Biochemist: What are we starting from, and how does it sit?

The target, a DUF982 domain-containing protein from Kaistia: MLDNMGDEFKPVHVWITAGTTQVVGDVVRAAEILLKHWPAEFANTDLHNAARLACLEAWQDDGEISAARDSFHAAAQEAGILAPDEVRPTRGTDPRRRRAPRRG

The starting 88-residue minibinder: SRSSKAERKIRRIVRKFYKRLFKELEKYIDEEGNISEEEFRRIIREIQLEGFNEFAEMPDIDSEDVRLFLYLAQQVYDEVKKKFLRRR

This is the structural model for those sequences.
């Protein structure tokens, strides 16, 4: 039995609070992030509002789920809260300026 | 208590923008009772964003509050779409 799988999308990773990331993989979670901790300098920009509307439209089955994800991703990128979402076991990623654990 | 109070406020916010939405759409119905789908969508988006903004100003929103808002907004949208876009 499939629940409301139609509101899920390829995850977007964002920094919500200092040192904490969230995995945003559905429309409800995206809407929550757009509402709760959005950086004030980027609130109510065209991209922020477009993302809010895209999430609402996708929830209402009148918009594409992928459009909601892409709009959220663009708004998060503008707001500077987008975390690397390609956290595969690759050695090219360089997140060491974060609280990257060191030996010791 | 706290959850019950927030739920009542969310329902009030959604009811307010539903009434506003209905009123605004009626203004743009032509004399034959028709509204273009493009104009319908523009008005919907504008008023839904206003409702979203009002909801966003509530203190201490949690995930259950967001889900309730989305569900109620969906019901409003479905009802209004049926009323204004069920055309021949």
């Amino acid at each position: 039995m499939l629940d409301n799988m139609g509101d899920e999308f390829k995850p977007v990773h964002v920094w919500i609070t200092a040192g904490t990331t969230q995995v945003v993989g559905d429309v409800v979670r995206a809407a929550e992030i757009l509402l709760k901790h959005w950086p004030a300098e980027f609130a109510n920009t065209d991209l922020h509002n477009a993302a809010r509307l895209a999430c609402l439209e996708a929830w209402q089955d009148d918009g594409e789920i992928s459009a909601a994800r892409d709009s959220f991703h663009a708004a998060a990128q503008e707001a500077g809260i987008l975390a690397p979402d390609e956290v595969r076991p690759t050695r090219g990623t360089d997140p060491r300026r974060r609280r990257a654990p060191r030996r010791g | 208590s706290r959850s019950s109070k927030a739920e009542r406020k969310i329902r009030r916010i959604v009811r307010k923008f539903y009434k506003r939405l209905f009123k605004e759409l009626e203004k743009y119905i032509d004399e034959e009772g028709n509204i273009s789908e493009e104009e319908f969508r523009r008005i919907i988006r504008e008023i839904q964003l206003e409702g979203f903004n009002e909801f966003a100003e509530m203190p201490d929103i949690d995930s259950e509050d967001v889900r309730l808002f989305l569900y109620l907004a969906q019901q409003v949208y479905d009802e209004v779409k049926k009323k204004f876009l069920r055309r021949r």

Structural biologist: Its second and third helices lie across a largely helical patch that includes the target's Val28, Leu35, Leu53, Leu56 and Trp59, with salt bridges to the target's Glu57 and Asp62. Every structure and outcome here is computed, and none is a binding measurement.

Biochemist: The first trial is L70F+Q74M, in the binder's third helix. Leu70 touches the target's Val28 and Trp59, while Gln74 hydrogen-bonds to Trp59 and rests against Gln60. Any predicted binding penalty?

Structural biologist: None; it's a bonus, and the pair becomes the baseline. Phe70 reaches the target's Ala31, Cys55, Leu56 and Trp59, while Met74 keeps the packing without the hydrogen bond. Fuller nonpolar contact probably helps, though neither substitution can take sole credit.

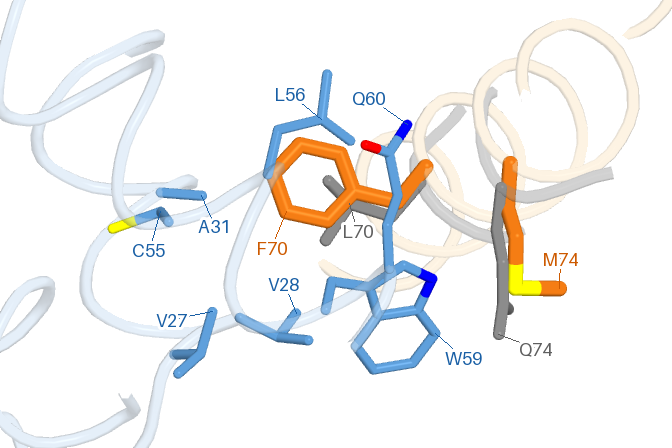
L70F+Q74M near the target's Ala31, Cys55, Leu56, Trp59 and Gln60, with old side chains gray, new ones orange and target residues blue. These views use one predicted model apiece and draw its polar contacts as dashes; the description keeps to bonds found in a majority of the models.

Biochemist: In I61Q+F70M, that phenylalanine changes along with binder loop residue Ile61, which packs and backbone-bonds to the target's Lys36. Does predicted binding get worse or better?

Structural biologist: Most likely neither, so the baseline stays. Gln61 keeps the backbone bond, and Met70 retains most of the ring's partners, suggesting that a flexible hydrophobe can also serve there.

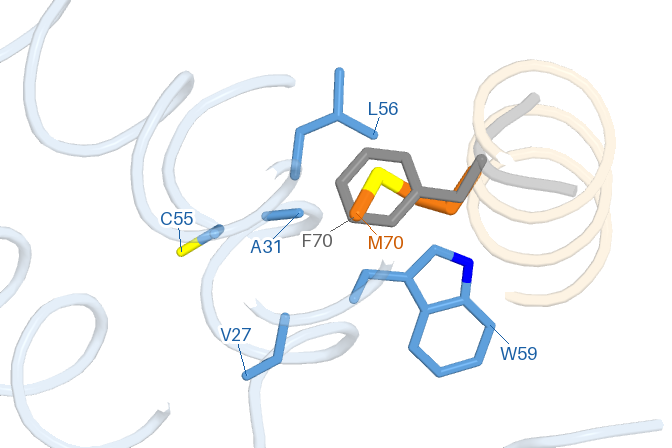
F70M beside the target's Ala31, Cys55, Leu56 and Trp59.

Biochemist: Take L49H+K81Y. The binder's Leu49, in the second helix, lies against the target's Asn49 and Leu53; its Lys81 grazes the target's Asp62. Stronger or weaker in the model?

Structural biologist: Much weaker, with no reliable placement of the binder. Polar histidine may suit the leucine's spot poorly, but the tyrosine could share the blame.

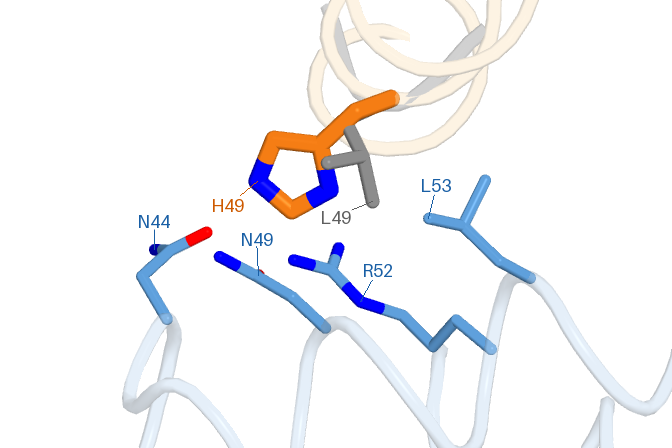
L49H overlaid on the baseline pose, near the target's Asn49, Arg52 and Leu53.

Biochemist: For F52H+I61A, the binder's Phe52 touches the target's Leu35, Arg52, Leu53 and Leu56, and Ile61 holds the target's Lys36. Is a penalty expected?

Structural biologist: Yes, a penalty. His52 loses the target's Leu53, and Ala61 loses the backbone bond. A polar ring among leucines is a plausible cost, though either change could matter.

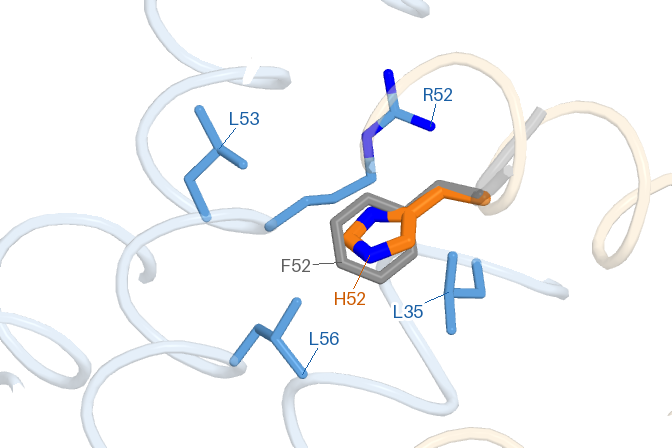
F52H among the target's Leu35, Arg52, Leu53 and Leu56.

Biochemist: V66E replaces a third-helix valine resting on the target's Val28 and Glu32. Worse or better, as predicted?

Structural biologist: Far worse, most likely; no convincing complex emerges. Presumably the carboxylate is hard to bury and repels the target's Glu32.

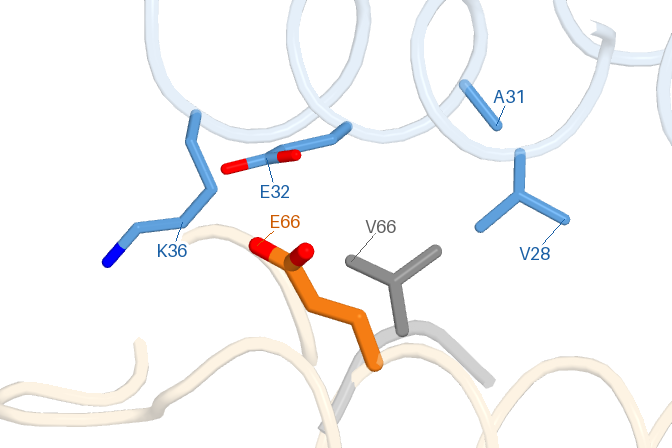
V66E near the target's Val28, Ala31, Glu32 and Lys36.

Biochemist: The binder's Ala73, also in the third helix, touches the target's Leu56. Would you expect A73M to bind more strongly or weakly?

Structural biologist: More strongly, by prediction, and it joins the baseline. Met73 has the same partner, so the contacts alone don't explain the gain; its longer chain may fill the space better.

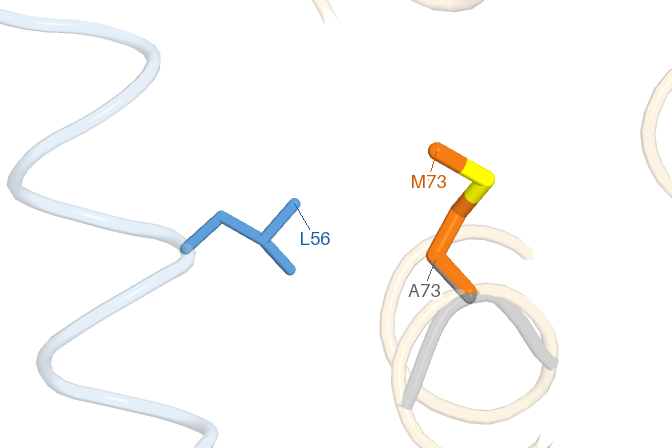
A73M beside the target's Leu56, with the old binder overlaid on the new pose.

Biochemist: L49E+M73Y changes that methionine on the target's Leu56, and the leucine on the target's Asn49 and Leu53. Any modelled penalty?

Structural biologist: Yes, a large one, and the docking becomes uncertain. Charge may be unwelcome against the target's Leu53, or the tyrosine may be too bulky.

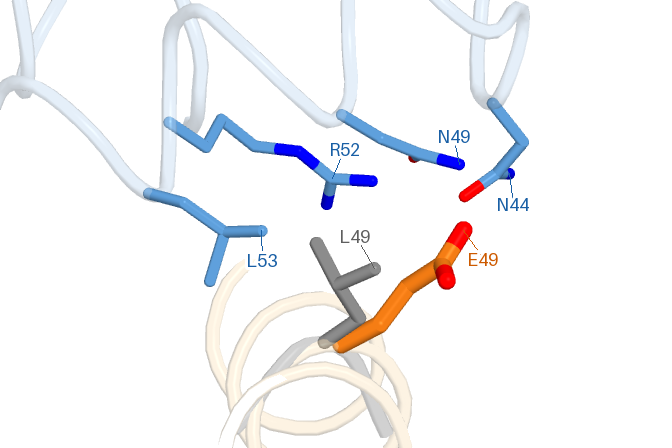
L49E overlaid on the baseline pose, near the target's Asn49, Arg52 and Leu53.

Biochemist: Now Q48H+N53Q, in the second helix. Gln48 touches the target's Leu56, and Asn53 hydrogen-bonds to the target's Asn44 and Arg52. Which way does predicted binding go?

Structural biologist: Sharply down, without a trustworthy pose. Both replacements are polar, so exact reach and shape may matter, but I can't separate their effects.

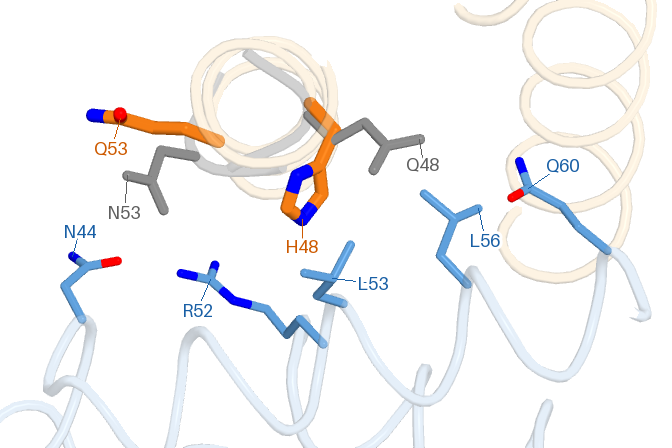
Q48H+N53Q near the target's Asn44, Arg52, Leu53, Leu56 and Gln60.

Biochemist: R67G removes a third-helix side chain lying on the target's Val28. A stronger or weaker predicted binder?

Structural biologist: Much weaker. Gly67 loses that contact and only brushes the target's Trp59. Glycine also tends to destabilize helices, which may add to the cost.

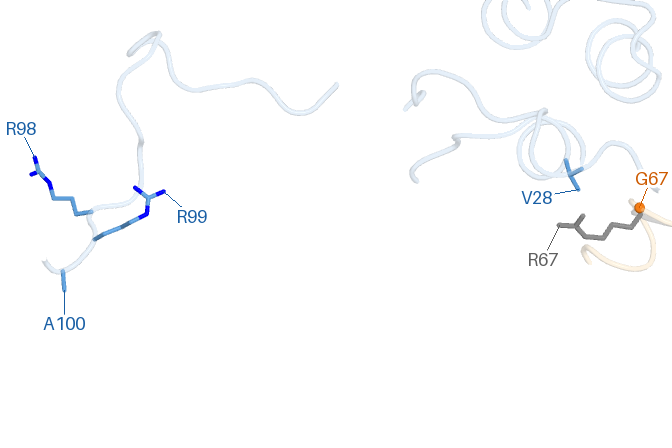
R67G with the target's Val28, Arg98, Arg99 and Ala100.

Biochemist: I61K+R67Q changes the same arginine on the target's Val28, plus the isoleucine on the target's Lys36. Any computed penalty?

Structural biologist: Yes, a heavy one, although Gln67 keeps Val28 and adds a hydrogen bond to the target's Glu32. Lys61 loses the backbone bond and brings positive charge beside Lys36. That could hurt, as could losing the arginine.

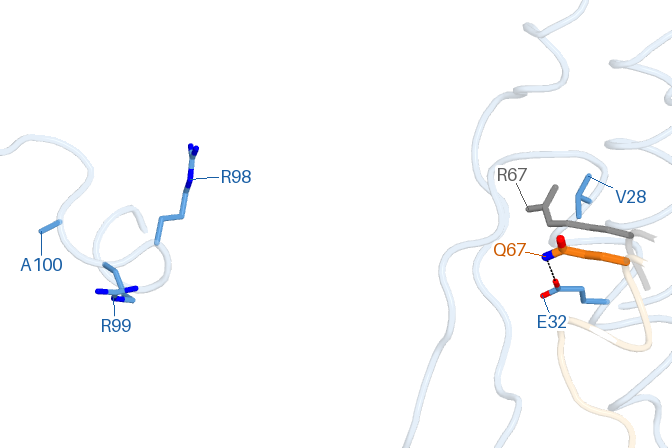
R67Q with the target's Val28, Glu32, Arg98 and Arg99.

Biochemist: In R2H+S63R, the binder's Arg2 has no lasting target contact, and Ser63, early in the third helix, grazes the target's Glu32. Is predicted binding worse or better?

Structural biologist: Better, most likely, and both carry forward. Arg63 forms a salt bridge with Glu32 and packs against the target's Val28 and Arg29, despite the latter's like charge. His2 makes no steady contact, so I suspect the new arginine, though it isn't tested alone.

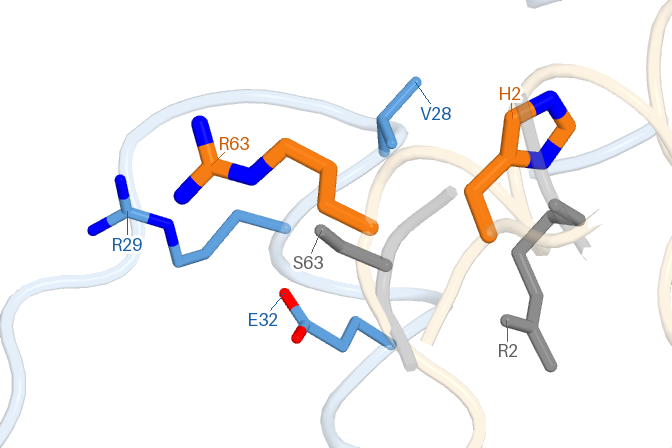
S63R+R2H, with the target's Val28, Arg29 and Glu32.

Biochemist: R63Q+Y71H replaces that bridging arginine and a binder tyrosine skimming the target's Trp59. Stronger or weaker in prediction?

Structural biologist: Neither; comparable to before, so neither is kept. Gln63 hydrogen-bonds to the target's Glu32, and His71 meets the target's Leu2. A neutral partner for Glu32 may suffice, especially as it avoids repelling Arg29.

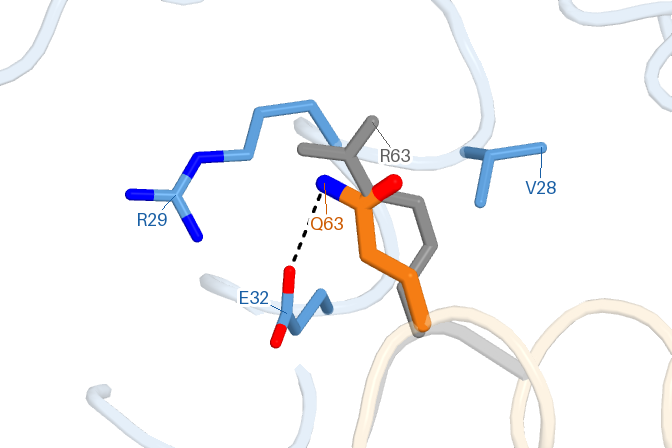
R63Q beside the target's Val28, Arg29 and Glu32.

Biochemist: V66I enlarges the binder's valine on the target's Val28 and Glu32. Any predicted penalty?

Structural biologist: None, and no bonus either, so valine stays. Ile66 also reaches the target's Ala31 and Leu35; the extra carbon apparently fits without adding much.

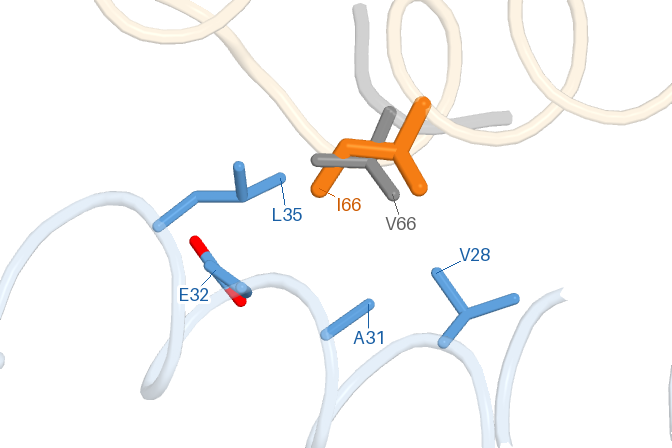
V66I among the target's Val28, Ala31, Glu32 and Leu35.

Biochemist: With L49Y+Y71I, the binder's leucine on the target's Asn49 and Leu53 changes, as does its tyrosine skimming the target's Trp59. Worse or better in the model?

Structural biologist: Much worse, most likely, with no dependable binding arrangement. Histidine, glutamate and tyrosine at binder position 49 all accompany this result, suggesting a need for a compact aliphatic residue, though each comes with another substitution.

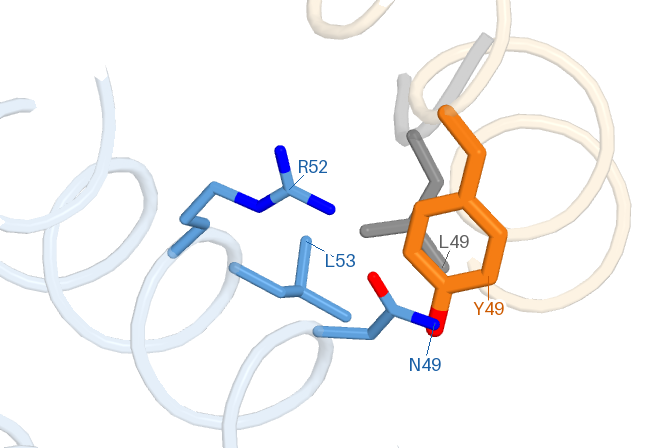
L49Y near the target's Asn49, Arg52 and Leu53.

Biochemist: Consider F52L+V66I. The binder's Phe52 now touches the target's Leu35, Arg52 and Leu56, and Val66 still touches the target's Val28 and Glu32. Stronger or weaker, as computed?

Structural biologist: Stronger, and both enter the baseline. Leu52 trades the target's Leu35 for Leu53, while Ile66 adds the target's Ala31. Since V66I alone changes little, the leucine probably makes the difference, at least in this pairing, perhaps by fitting more snugly.

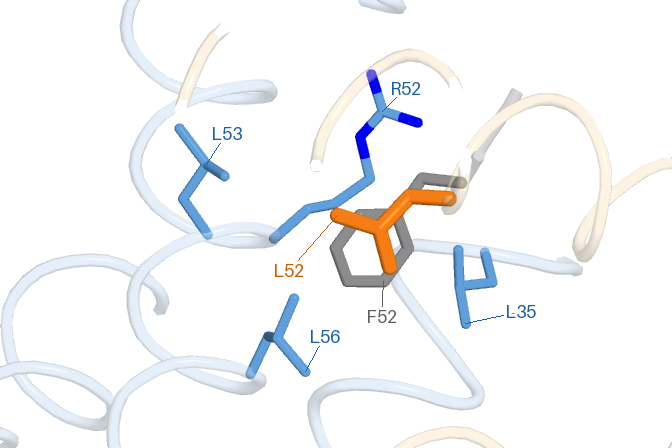
F52L among the target's Leu35, Arg52, Leu53 and Leu56.

Biochemist: R63Y+M73F replaces the binder's arginine bridging to the target's Glu32 and its methionine on the target's Leu56. Any expected penalty?

Structural biologist: Yes, a penalty. Tyr63 still packs against the target's Val28 and Arg29 but leaves Glu32 without its bridge, and Phe73 stays on Leu56. The lost polar pairing or the stiffer ring at 73 could be responsible.

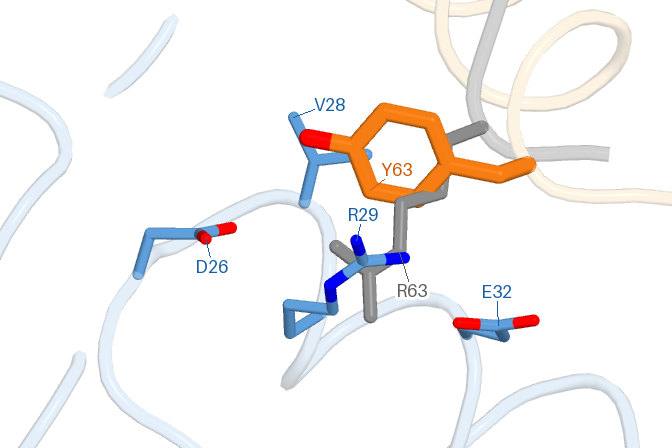
R63Y beside the target's Asp26, Val28, Arg29 and Glu32.

Biochemist: For A56R+P59Y, the binder's Ala56, in the second helix, touches the target's Leu35, and its loop residue Pro59 grazes the target's Lys36. Does predicted binding worsen or improve?

Structural biologist: It most likely worsens greatly. Arg56 gains a hydrogen bond to the target's Asn44 but sits near the target's Arg52, while Tyr59 finds no stable partner. Repulsion or a loosened loop may explain it.

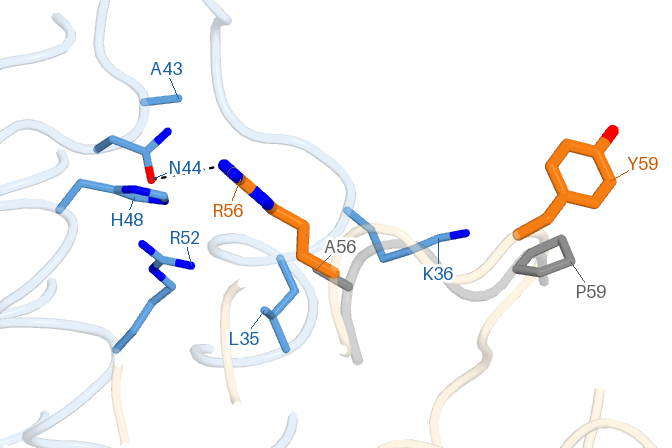
A56R+P59Y near the target's Leu35, Lys36, Asn44 and Arg52.

Biochemist: In R41Y+Y71F, the binder's Arg41 forms a salt bridge with the target's Asp62, and Tyr71 now touches the target's Met1, Leu2 and Trp59. A stronger or weaker predicted binder?

Structural biologist: Neither; about as before, and the baseline stands. Tyr41 hardly reaches Asp62, and Phe71 keeps only Leu2, so those contacts may be dispensable.

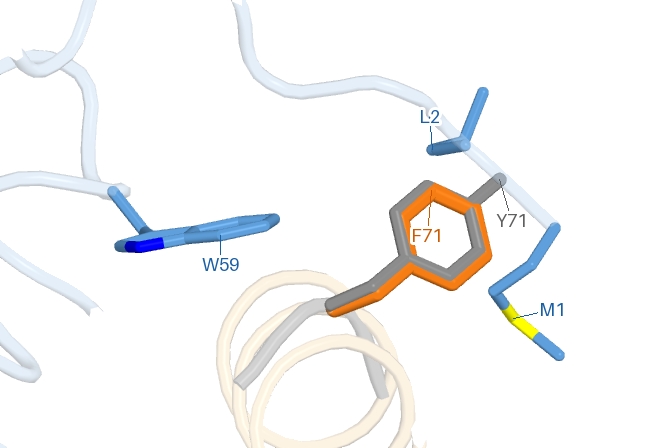
Y71F near the target's Met1, Leu2 and Trp59.

Biochemist: Which design comes out best overall?

Structural biologist: The one carrying R2H+F52L+S63R+V66I+L70F+A73M+Q74M, predicted to bind far better than the start, with a confidently modelled interface.

Its sequence: SHSSKAERKIRRIVRKFYKRLFKELEKYIDEEGNISEEEFRRIIREIQLEGLNEFAEMPDIDREDIRLFFYLMMQVYDEVKKKFLRRR

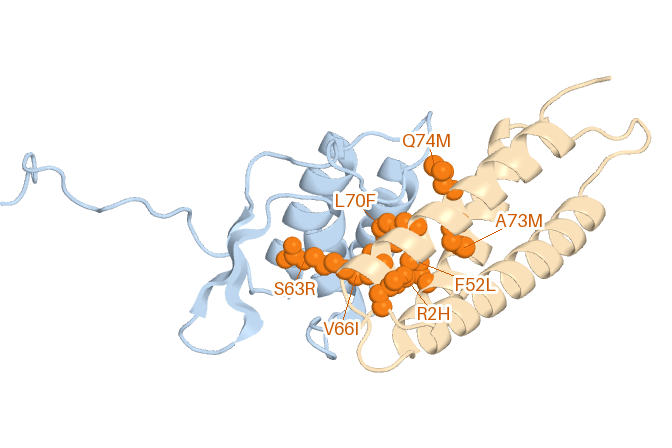
The final complex, with the target pale blue, the binder pale orange and side chains that differ from the start as orange spheres.

Biochemist: So what does this target want from a binder?

Structural biologist: The predictions favor well-fitted nonpolar side chains at the center: binder Leu49 and Leu52 against the target's Leu53, Met73 on its Leu56, Phe70 and Met74 by its Trp59, and valine or isoleucine at 66 by its Val28. Around them, they favor arginine or glutamine at binder position 63 to pair with the target's Glu32, and keeping the binder's Arg67, Gln48 and Asn53.

They disfavor glutamate at 66 and glycine at 67. Less certainly, since the evidence comes from paired substitutions, they disfavor polar or bulky residues at 49, histidine at 52, aromatic rings at 73, and added positive charge facing the target's Lys36 or Arg52.